The target was the chromo domain-containing protein from Aphanomyces astaci.

Target sequence: MLKVKSIAGHKLVPDVKDFMLEVLWEGFEDIESSWEPLQKLMHECPAVVKNYVEGAKTASEGDALRKAMKRARAKN

Starting nanobody, numbered sequentially rather than by an antibody scheme: QVQLVETGGGLVQPGGSLRLSCTASGFTVRSHFMYWVRQAPGKGLEWLSEIFPGSDYKSYADSVKGRFTISRDNAKNTLYLQMNSLQPDDTAVYFCAKLLVGAGPEDLGRAYWGQGTQVTVSS

The predicted pose of the binder on its target:
């Protein structure tokens, strides 16, 4: 997996109660970003996901993000 | 150098069908949320449909659900909108869109847009 620089956003996938995270890749321009499943990122780079979710706790979906992160962590 | 080019618009009779295409360059369509929106004469923008990155999950506005279908061809880096059962109220300029990095969900004010393609439904 390429190295994650940072996470720029999130979006809920309604029917599966999981999130897609907008990923900026180390060594690439922002336009080469991609959206990745939160569960995949929790497996491969949990610290970056945790940092983003803690920063988003006051966002409209902050509680749902924390729950999704906890679910993904339990499956590891 | 993000570019979106919509094609496939035209004049069609009520009840007819059209398929719109949106060819993208400068990014990979499969990796991003992609949108169709329209603007009817004298009206604001109307969100129509969304396709999720990496999956077949799609969503539609109630006004077009059951009549329009969003899809993509990853090999051609192209987004499609199949429009069936067209009515005069579907007359509009149709755009495809990709959100800027860091834009909020469905924040179409922070998006790349094509020039649009005109669809006119009249007898």
């Amino acid at each position: 997996m390429l190295k994650v620089k940072s996470i720029a956003g999130h979006k809920l996938v309604p029917d599966v109660k999981d999130f897609m995270l907008e990923v900026l890749w180390e060594g690439f321009e922002d336009i080469e970003s991609s959206w990745e499943p939160l569960q995949k990122l929790m497996h491969e780079c949990p610290a970056v996901v945790k940092n983003y979710v803690e920063g988003a706790k006051t966002a409209s979906e902050g509680d749902a993000l924390r729950k999704a992160m906890k679910r993904a962590r339990a499956k590891n | 150098q993000v570019q979106l080019v919509e094609t496939g618009g035209g004049l069609v009779q009520p009840g007819g069908s059209l398929r719109l295409s949106c060819t993208a360059s400068g990014f990979t369509v499969r990796s991003h949320f992609m949108y169709w929106v329209r603007q009817a004469p004298g009206k604001g923008l109307e969100w129509l449909s969304e396709i999720f990155p990496g999956s077949d999950y799609k969503s539609y506005a109630d006004s077009v659900k059951g009549r329009f279908t969003i899809s993509r061809d990853n090999a051609k880096n192209t987004l499609y909108l199949q429009m069936n059962s067209l009515q005069p109220d579907d007359t509009a300029v149709y755009f495809c869109a990709k959100l800027l990095v860091g834009a909020g969900p469905e924040d179409l004010g922070r998006a790349y847009w094509g020039q649009g393609t005109q669809v006119t439904v009249s007898s």

All structures were computer models, and every effect on binding was predicted from those modelled interfaces rather than measured.

The first candidate carried H32N in CDR1 and F52Y in CDR2, and its interface was predicted to be stronger. Asn32 kept the histidine's hydrogen bond to the backbone of target Ser33, while Tyr52 still lay against target Val13 and Pro14 and now reached Lys11. Binder Ser55 and Asp56 gained hydrogen bonds to target Asp15, although the salt bridge from binder Glu50 to target Lys11 was among the losses. The two effects could not be separated, and this candidate became the parent.

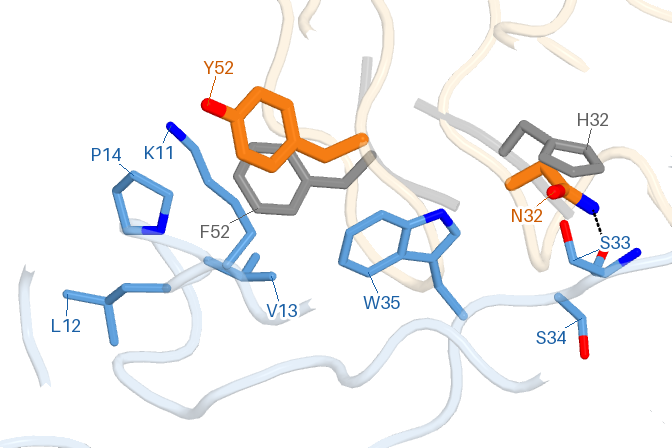
H32N and F52Y, with old side chains gray, new ones orange and target residues blue, including Lys11, Val13, Pro14 and Ser33. Only one of the repeated predictions is pictured each time, with dashes for its possible hydrogen bonds; a bond that most other predictions lack is treated as absent in the text.

Upon V29F in CDR1 and G54Y in CDR2, the complex was predicted to form more readily. Neither valine nor phenylalanine at 29 held a steady target contact. Gly54 had grazed target Val16, whereas the tyrosine brushed Met20, Trp35, Glu36 and Pro37. Binder Glu50 regained its salt bridge and Phe33 picked up target Met20, though a few other CDR2 contacts lapsed, so the benefit may have been indirect. Both mutations were carried forward.

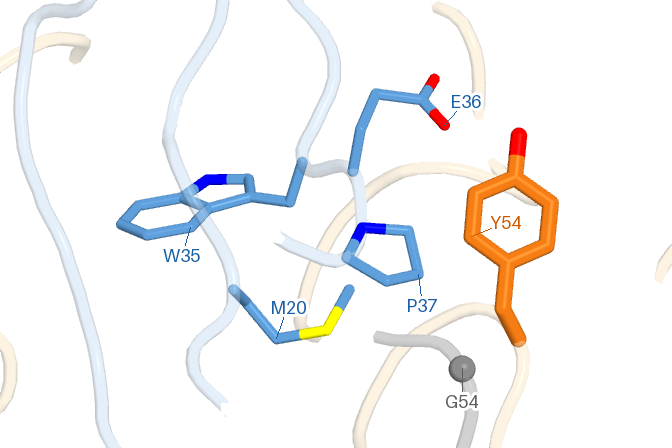
G54Y beside target Met20, Trp35, Glu36 and Pro37.

For S31R, F33I and Y52L, the model returned impaired binding. Arg31 kept the main-chain hydrogen bond to target Trp35 and added a salt bridge to Glu36, but came close to the target's positively charged Lys40. Ile33 lost target Met20, and Leu52 could not make the tyrosine's hydrogen bond to the backbone of target Leu12. Repulsion or the removal of two aromatic rings may have outweighed the gains, and the parent stayed.

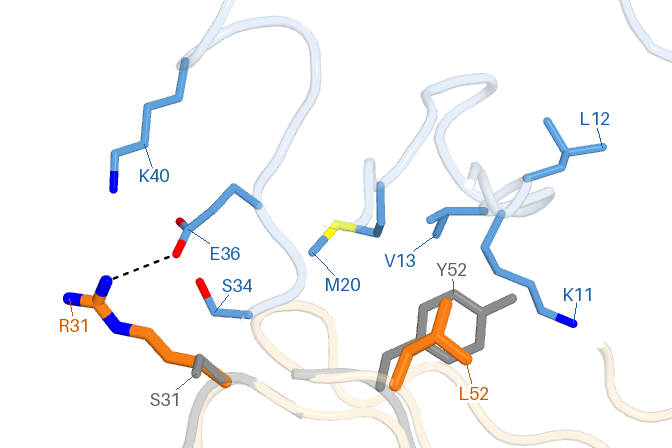
Y52L and S31R with target Lys11, Leu12, Val13, Glu36 and Lys40.

The computed verdict on Y57R in CDR2 with V101P in CDR3 was reduced binding. Tyr57 had rested on target Pro14 and Asp15; the arginine leaned on Val13 and formed a salt bridge with Asp15. Pro101 kept target Asp30 but exchanged Glu22 for Ile31. These trades did not clearly explain the decline, and neither mutation was kept.

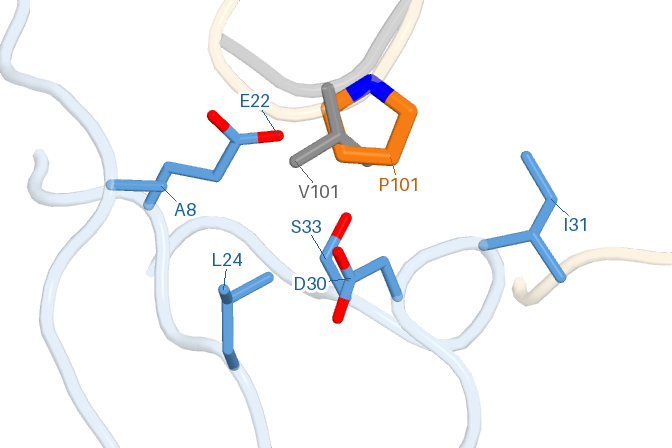
V101P near target Glu22, Asp30 and Ile31.

A candidate with L100R and V101P, both in CDR3, was predicted to associate about as readily as the parent. Leu100 had only skimmed target Glu22, and the arginine found no steady partner despite that nearby acid. Pro101 made the same exchange as before, so proline appeared tolerable in this setting. The parent was retained.

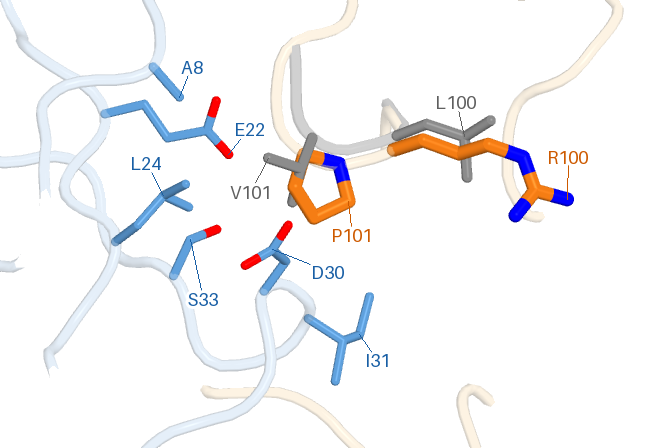
L100R and V101P with target Glu22, Leu24, Asp30 and Ile31.

With P53L and Y57L in place, the binder fell far short of the parent in predicted binding. Pro53 had sat against target Met20, and Tyr57 against target Pro14 and Asp15. The candidate could not be placed reliably on the target, so its contacts were unknown. Proline restricts the backbone, and removing it may have unsettled CDR2.

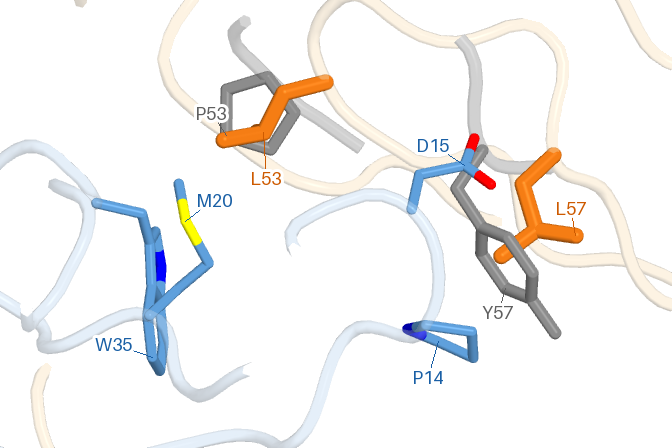
P53L and Y57L with target Pro14, Asp15, Met20 and Trp35.

Under N32Q, Y57R and V101P, the modelled interface became weaker. Gln32, one methylene longer than asparagine, still hydrogen-bonded to the backbone of target Ser33. Arg57 again paired with target Asp15, and Pro101 again touched target Asp30 and Ile31. The longer amide did not rescue that pair of mutations, and the parent stood.

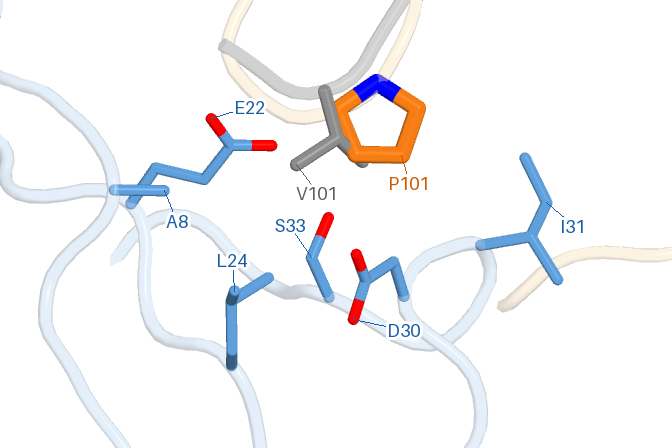
V101P among target Glu22, Asp30, Ile31 and Ser33.

Upon T28N and S31G in CDR1, together with Y57R, the complex was expected to form more readily. Asn28 lightly touched the target from Ile31 to Ser34, where threonine had grazed only Glu32. Gly31 gave up packing against target Ser34 but kept the bond to Trp35, which needs no side chain. Arg57 lay on target Val13 and this time hydrogen-bonded to the backbone of Pro14. Binder Tyr54 gained a hydrogen bond to target Glu36, while Tyr52 let go of target Lys11 and Leu12. No single mutation could take the credit, and all three entered the new parent.

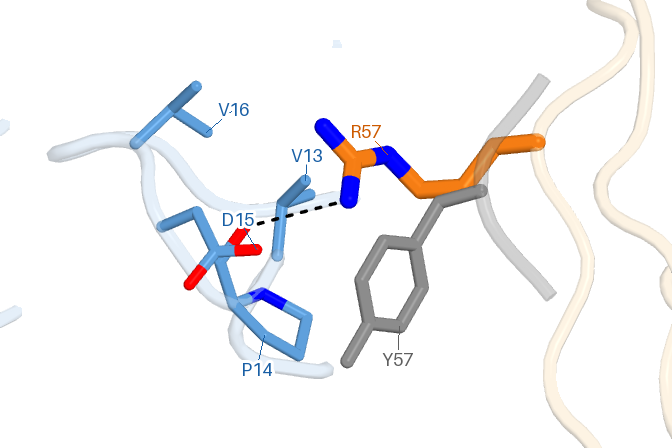
Y57R beside the target loop from Val13 to Val16.

Modelling of R57N with the CDR3 mutation Y112L gave severely impaired binding. Asn57 held neither of the arginine's contacts with target Val13 and Pro14, and Leu112 lost the tyrosine's packing against target Ile31. Binder Tyr52 also came off target Met20. The shorter side chains probably failed to reach two separate target loops, and both were discarded.

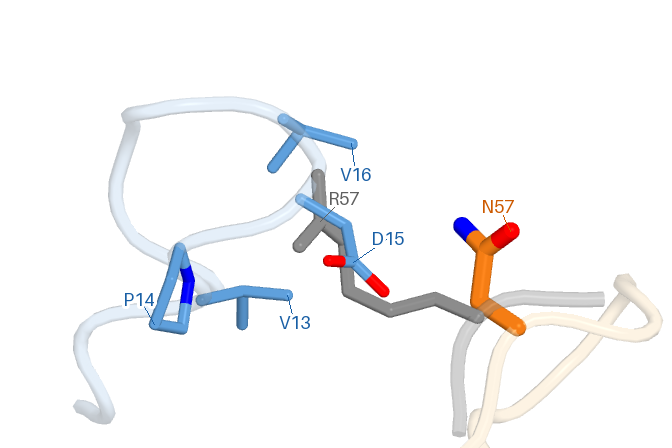
R57N with target Val13, Pro14, Asp15 and Val16.

For Y54L with V101Y, the verdict was a reduction in predicted binding. Leu54 lost both the hydrogen bond and the packing that tyrosine had made with target Glu36. Tyr101 touched target Asp30 just as valine had, so its extra bulk found no new partner. Either mutation could have been responsible, and the parent remained.

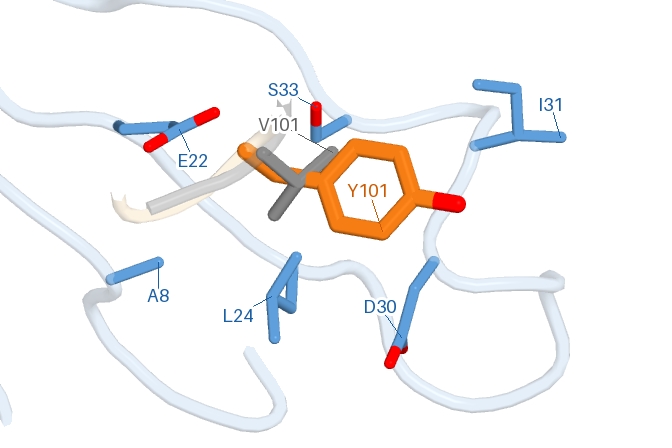
V101Y near target Glu22, Asp30 and Ile31.

The G31W and R57Y candidate was predicted to associate less readily than the parent. Trp31 kept the main-chain bond to target Trp35 and covered Ser34, while Tyr57 returned to target Pro14 and Asp15, giving up the arginine's hydrogen bond and its contact with Val13. Binder Asn28 gained hydrogen bonds to the target backbone, but Pro105 lost target Lys11. The added CDR1 contacts were evidently not enough.

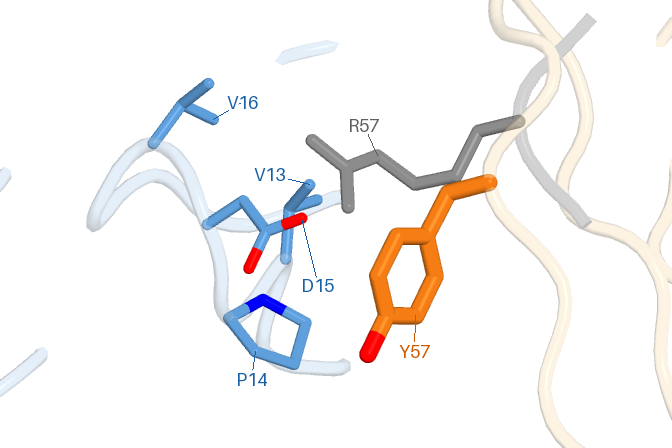
R57Y alongside target Val13, Pro14 and Asp15.

With the reversions N28T and Y52F in place, the binder roughly matched the parent in predicted binding. Thr28 hydrogen-bonded to target Glu32, and Phe52 kept target Met20 while shifting from Val13 to Pro14. Binder Glu106 gained a salt bridge to target Lys11. The hydroxyl at 52 therefore seemed dispensable here, unless these gains masked its loss. The parent was unchanged.

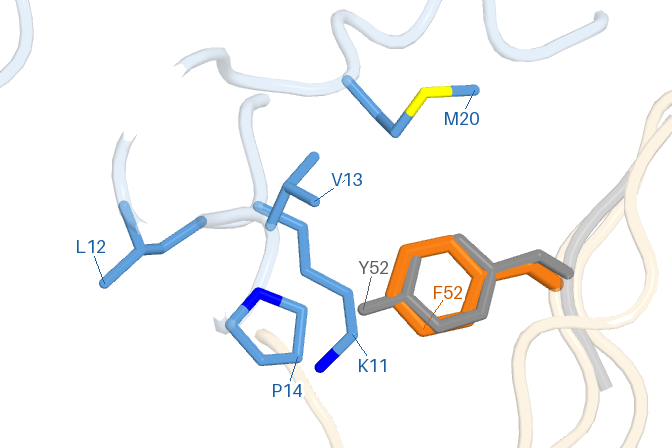
Y52F with target Val13, Pro14 and Met20.

Under F33Y, Y52V and E106F, the predicted interface became much weaker. Tyr33 preserved the phenylalanine's contacts with target Lys11, Met20 and Trp35, but Val52 lost target Val13 and scarcely reached Met20. In CDR3, Phe106 lacked the glutamate's slight contact with target Lys11, and binder Pro105 also left that lysine. Shrinking residue 52 was a plausible cause, although removing an acid near the lysine may have contributed.

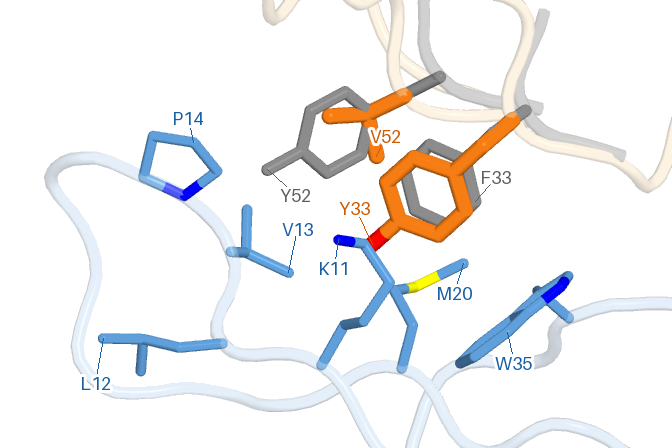
F33Y and Y52V with target Lys11, Val13, Met20 and Trp35.

Upon G31N and F33A, the complex was predicted to form far less readily. In the parent, Gly31 had bonded to the backbone of target Trp35, and Phe33 had lain against target Lys11, Met20 and Trp35. No trustworthy bound arrangement emerged for comparison. A methyl group could hardly cover the same surface, which made Ala33 the likelier culprit, though it was not tested alone.

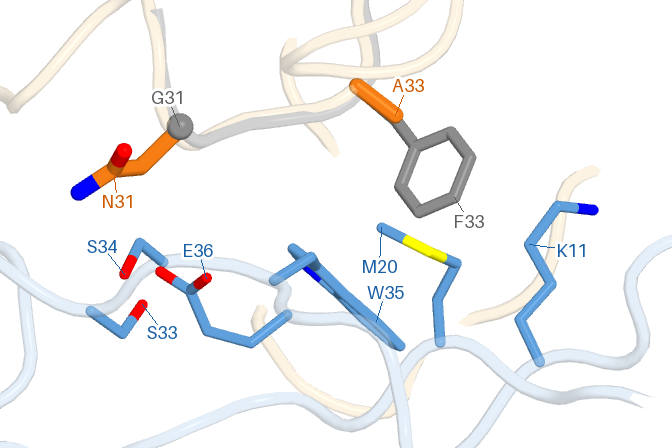
G31N and F33A overlaid on the parent's pose, with target Lys11, Met20, Ser34 and Trp35.

The model indicated greatly impaired binding for Y52L with V101Y. Leu52 held target Val13 but lost Met20, while Tyr101 added a hydrogen bond to target Asp30. Binder Arg57 slipped off target Val13, and Pro105 off target Lys11. As in the earlier candidates with an aliphatic residue at 52, the result suggested that the ring mattered, although Tyr101 had also appeared in a setback.

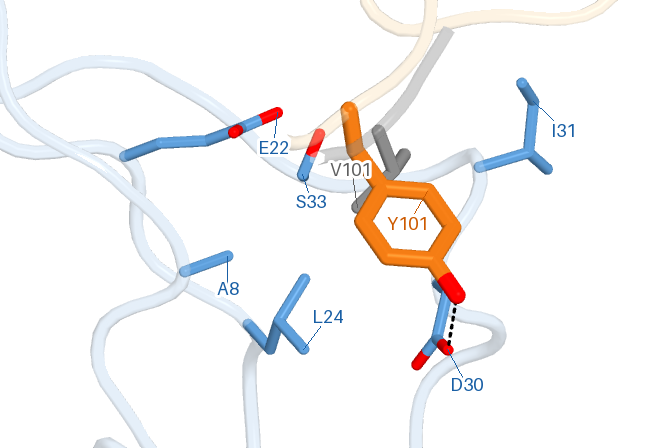
V101Y with target Leu24, Asp30 and Ile31.

The computed verdict on F27L in CDR1 with Y54L was essentially unchanged binding. Leu27 only grazed target Ile31, where phenylalanine had packed, and Leu54 again lost target Glu36. Binder Asn28 and Val101 gained contacts with target Glu32 and Glu22, respectively, perhaps in compensation. This tolerance hinted that V101Y had been the costlier partner in its earlier pairing with Y54L. The parent was kept.

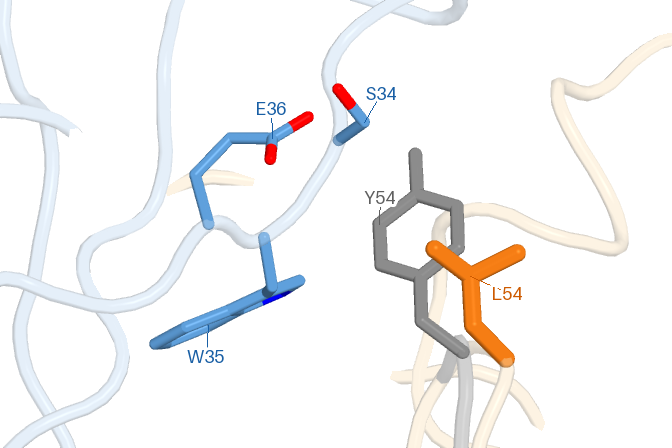
Y54L beside target Ser34, Trp35 and Glu36.

The candidate bearing G31S and V101P was expected to associate less readily than the parent. Ser31 restored packing against target Ser34, and Pro101 added target Ile31 to its contact with Asp30. Binder Tyr52 gained target Leu12 and Pro14 but left Met20. That departure may have mattered, but the contacts at the mutated positions did not explain the decline.

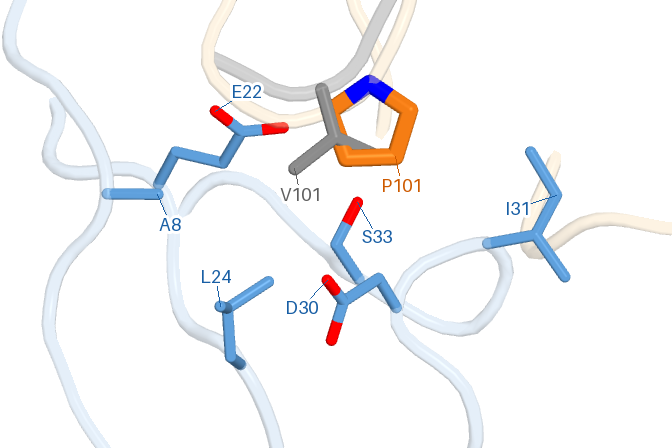
V101P facing target Asp30, Ile31 and their neighbours.

With G31Y, P53S and Y54K in place, the binder was predicted to underperform the parent by a wide margin. Tyr31 kept the main-chain bond and touched target Ser34, but Ser53 lost target Met20. Lys54 made no steady contact, even though its charge complemented target Glu36, the tyrosine's former partner. Losing the proline may again have disturbed the shape of CDR2.

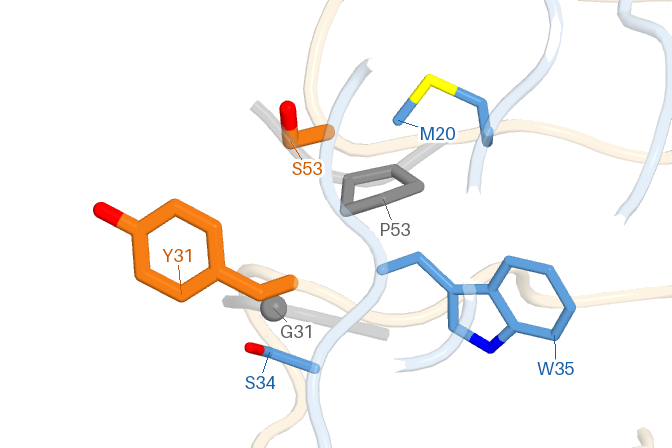
G31Y and P53S with target Met20, Ser34 and Trp35.

Under F33E, R57Q and P105L, the interface was predicted to be far weaker. These mutations replaced the binder's ring against target Lys11, Met20 and Trp35, its arginine on target Val13 and Pro14, and its proline against Lys11. The model found no dependable binding mode, so new contacts could not be read. A carboxylate facing methionine and tryptophan would probably be costly to bury, but the other mutations could have shared the blame.

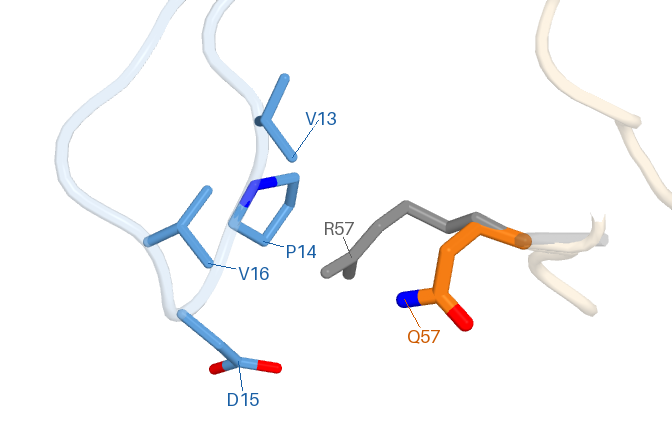
R57Q overlaid on the parent's pose, with target Val13 through Val16.

The best design overall was the parent established by the eighth candidate, carrying T28N, V29F, S31G, H32N, F52Y, G54Y and Y57R. Its predicted binding was far better than that of the starting nanobody, and its interface was modelled with moderate confidence.

Final sequence: QVQLVETGGGLVQPGGSLRLSCTASGFNFRGNFMYWVRQAPGKGLEWLSEIYPYSDRKSYADSVKGRFTISRDNAKNTLYLQMNSLQPDDTAVYFCAKLLVGAGPEDLGRAYWGQGTQVTVSS

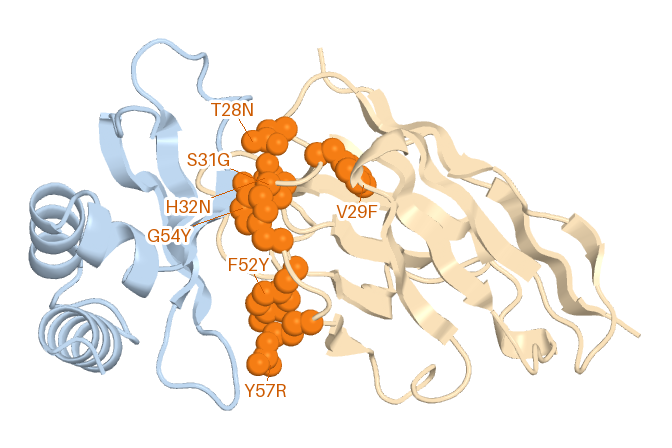
The whole final complex, with the target pale blue, the binder pale orange and side chains that differ from the start as orange spheres.

The predictions favored a binder that covered target Lys11, Val13, Met20 and Trp35 with rings: phenylalanine at 33, tyrosine or phenylalanine at 52, and proline at 53. Beside these, CDR1 bonded to the target backbone, at Trp35 through the main chain of binder residue 31 and at Ser33 through a polar side chain such as Asn32. Once glycine occupied 31, every candidate that replaced it fared worse. The same held for arginine at 57, which reached target Val13 and Pro14, although it had brought no gain alongside Pro101.

Around this core, the favored design met target Lys11 with Glu50 and Pro105, target Ile31 with the hydrophobic Val2, Phe27 and Tyr112, and target Asp30 and Glu22 with a compact Val101 and the backbone of Gly102. Binder Tyr54 bonded to target Glu36, though leucines at 27 and 54 were tolerated together. The predictions argued against non-aromatic residues at 33 or 52, replacing Pro53, tyrosine at 101, and shortening 57 and 112 together. Because mutations always came in groups, these preferences remained inferences, but an added salt bridge or hydrogen bond repeatedly failed to improve candidates that had lost core packing.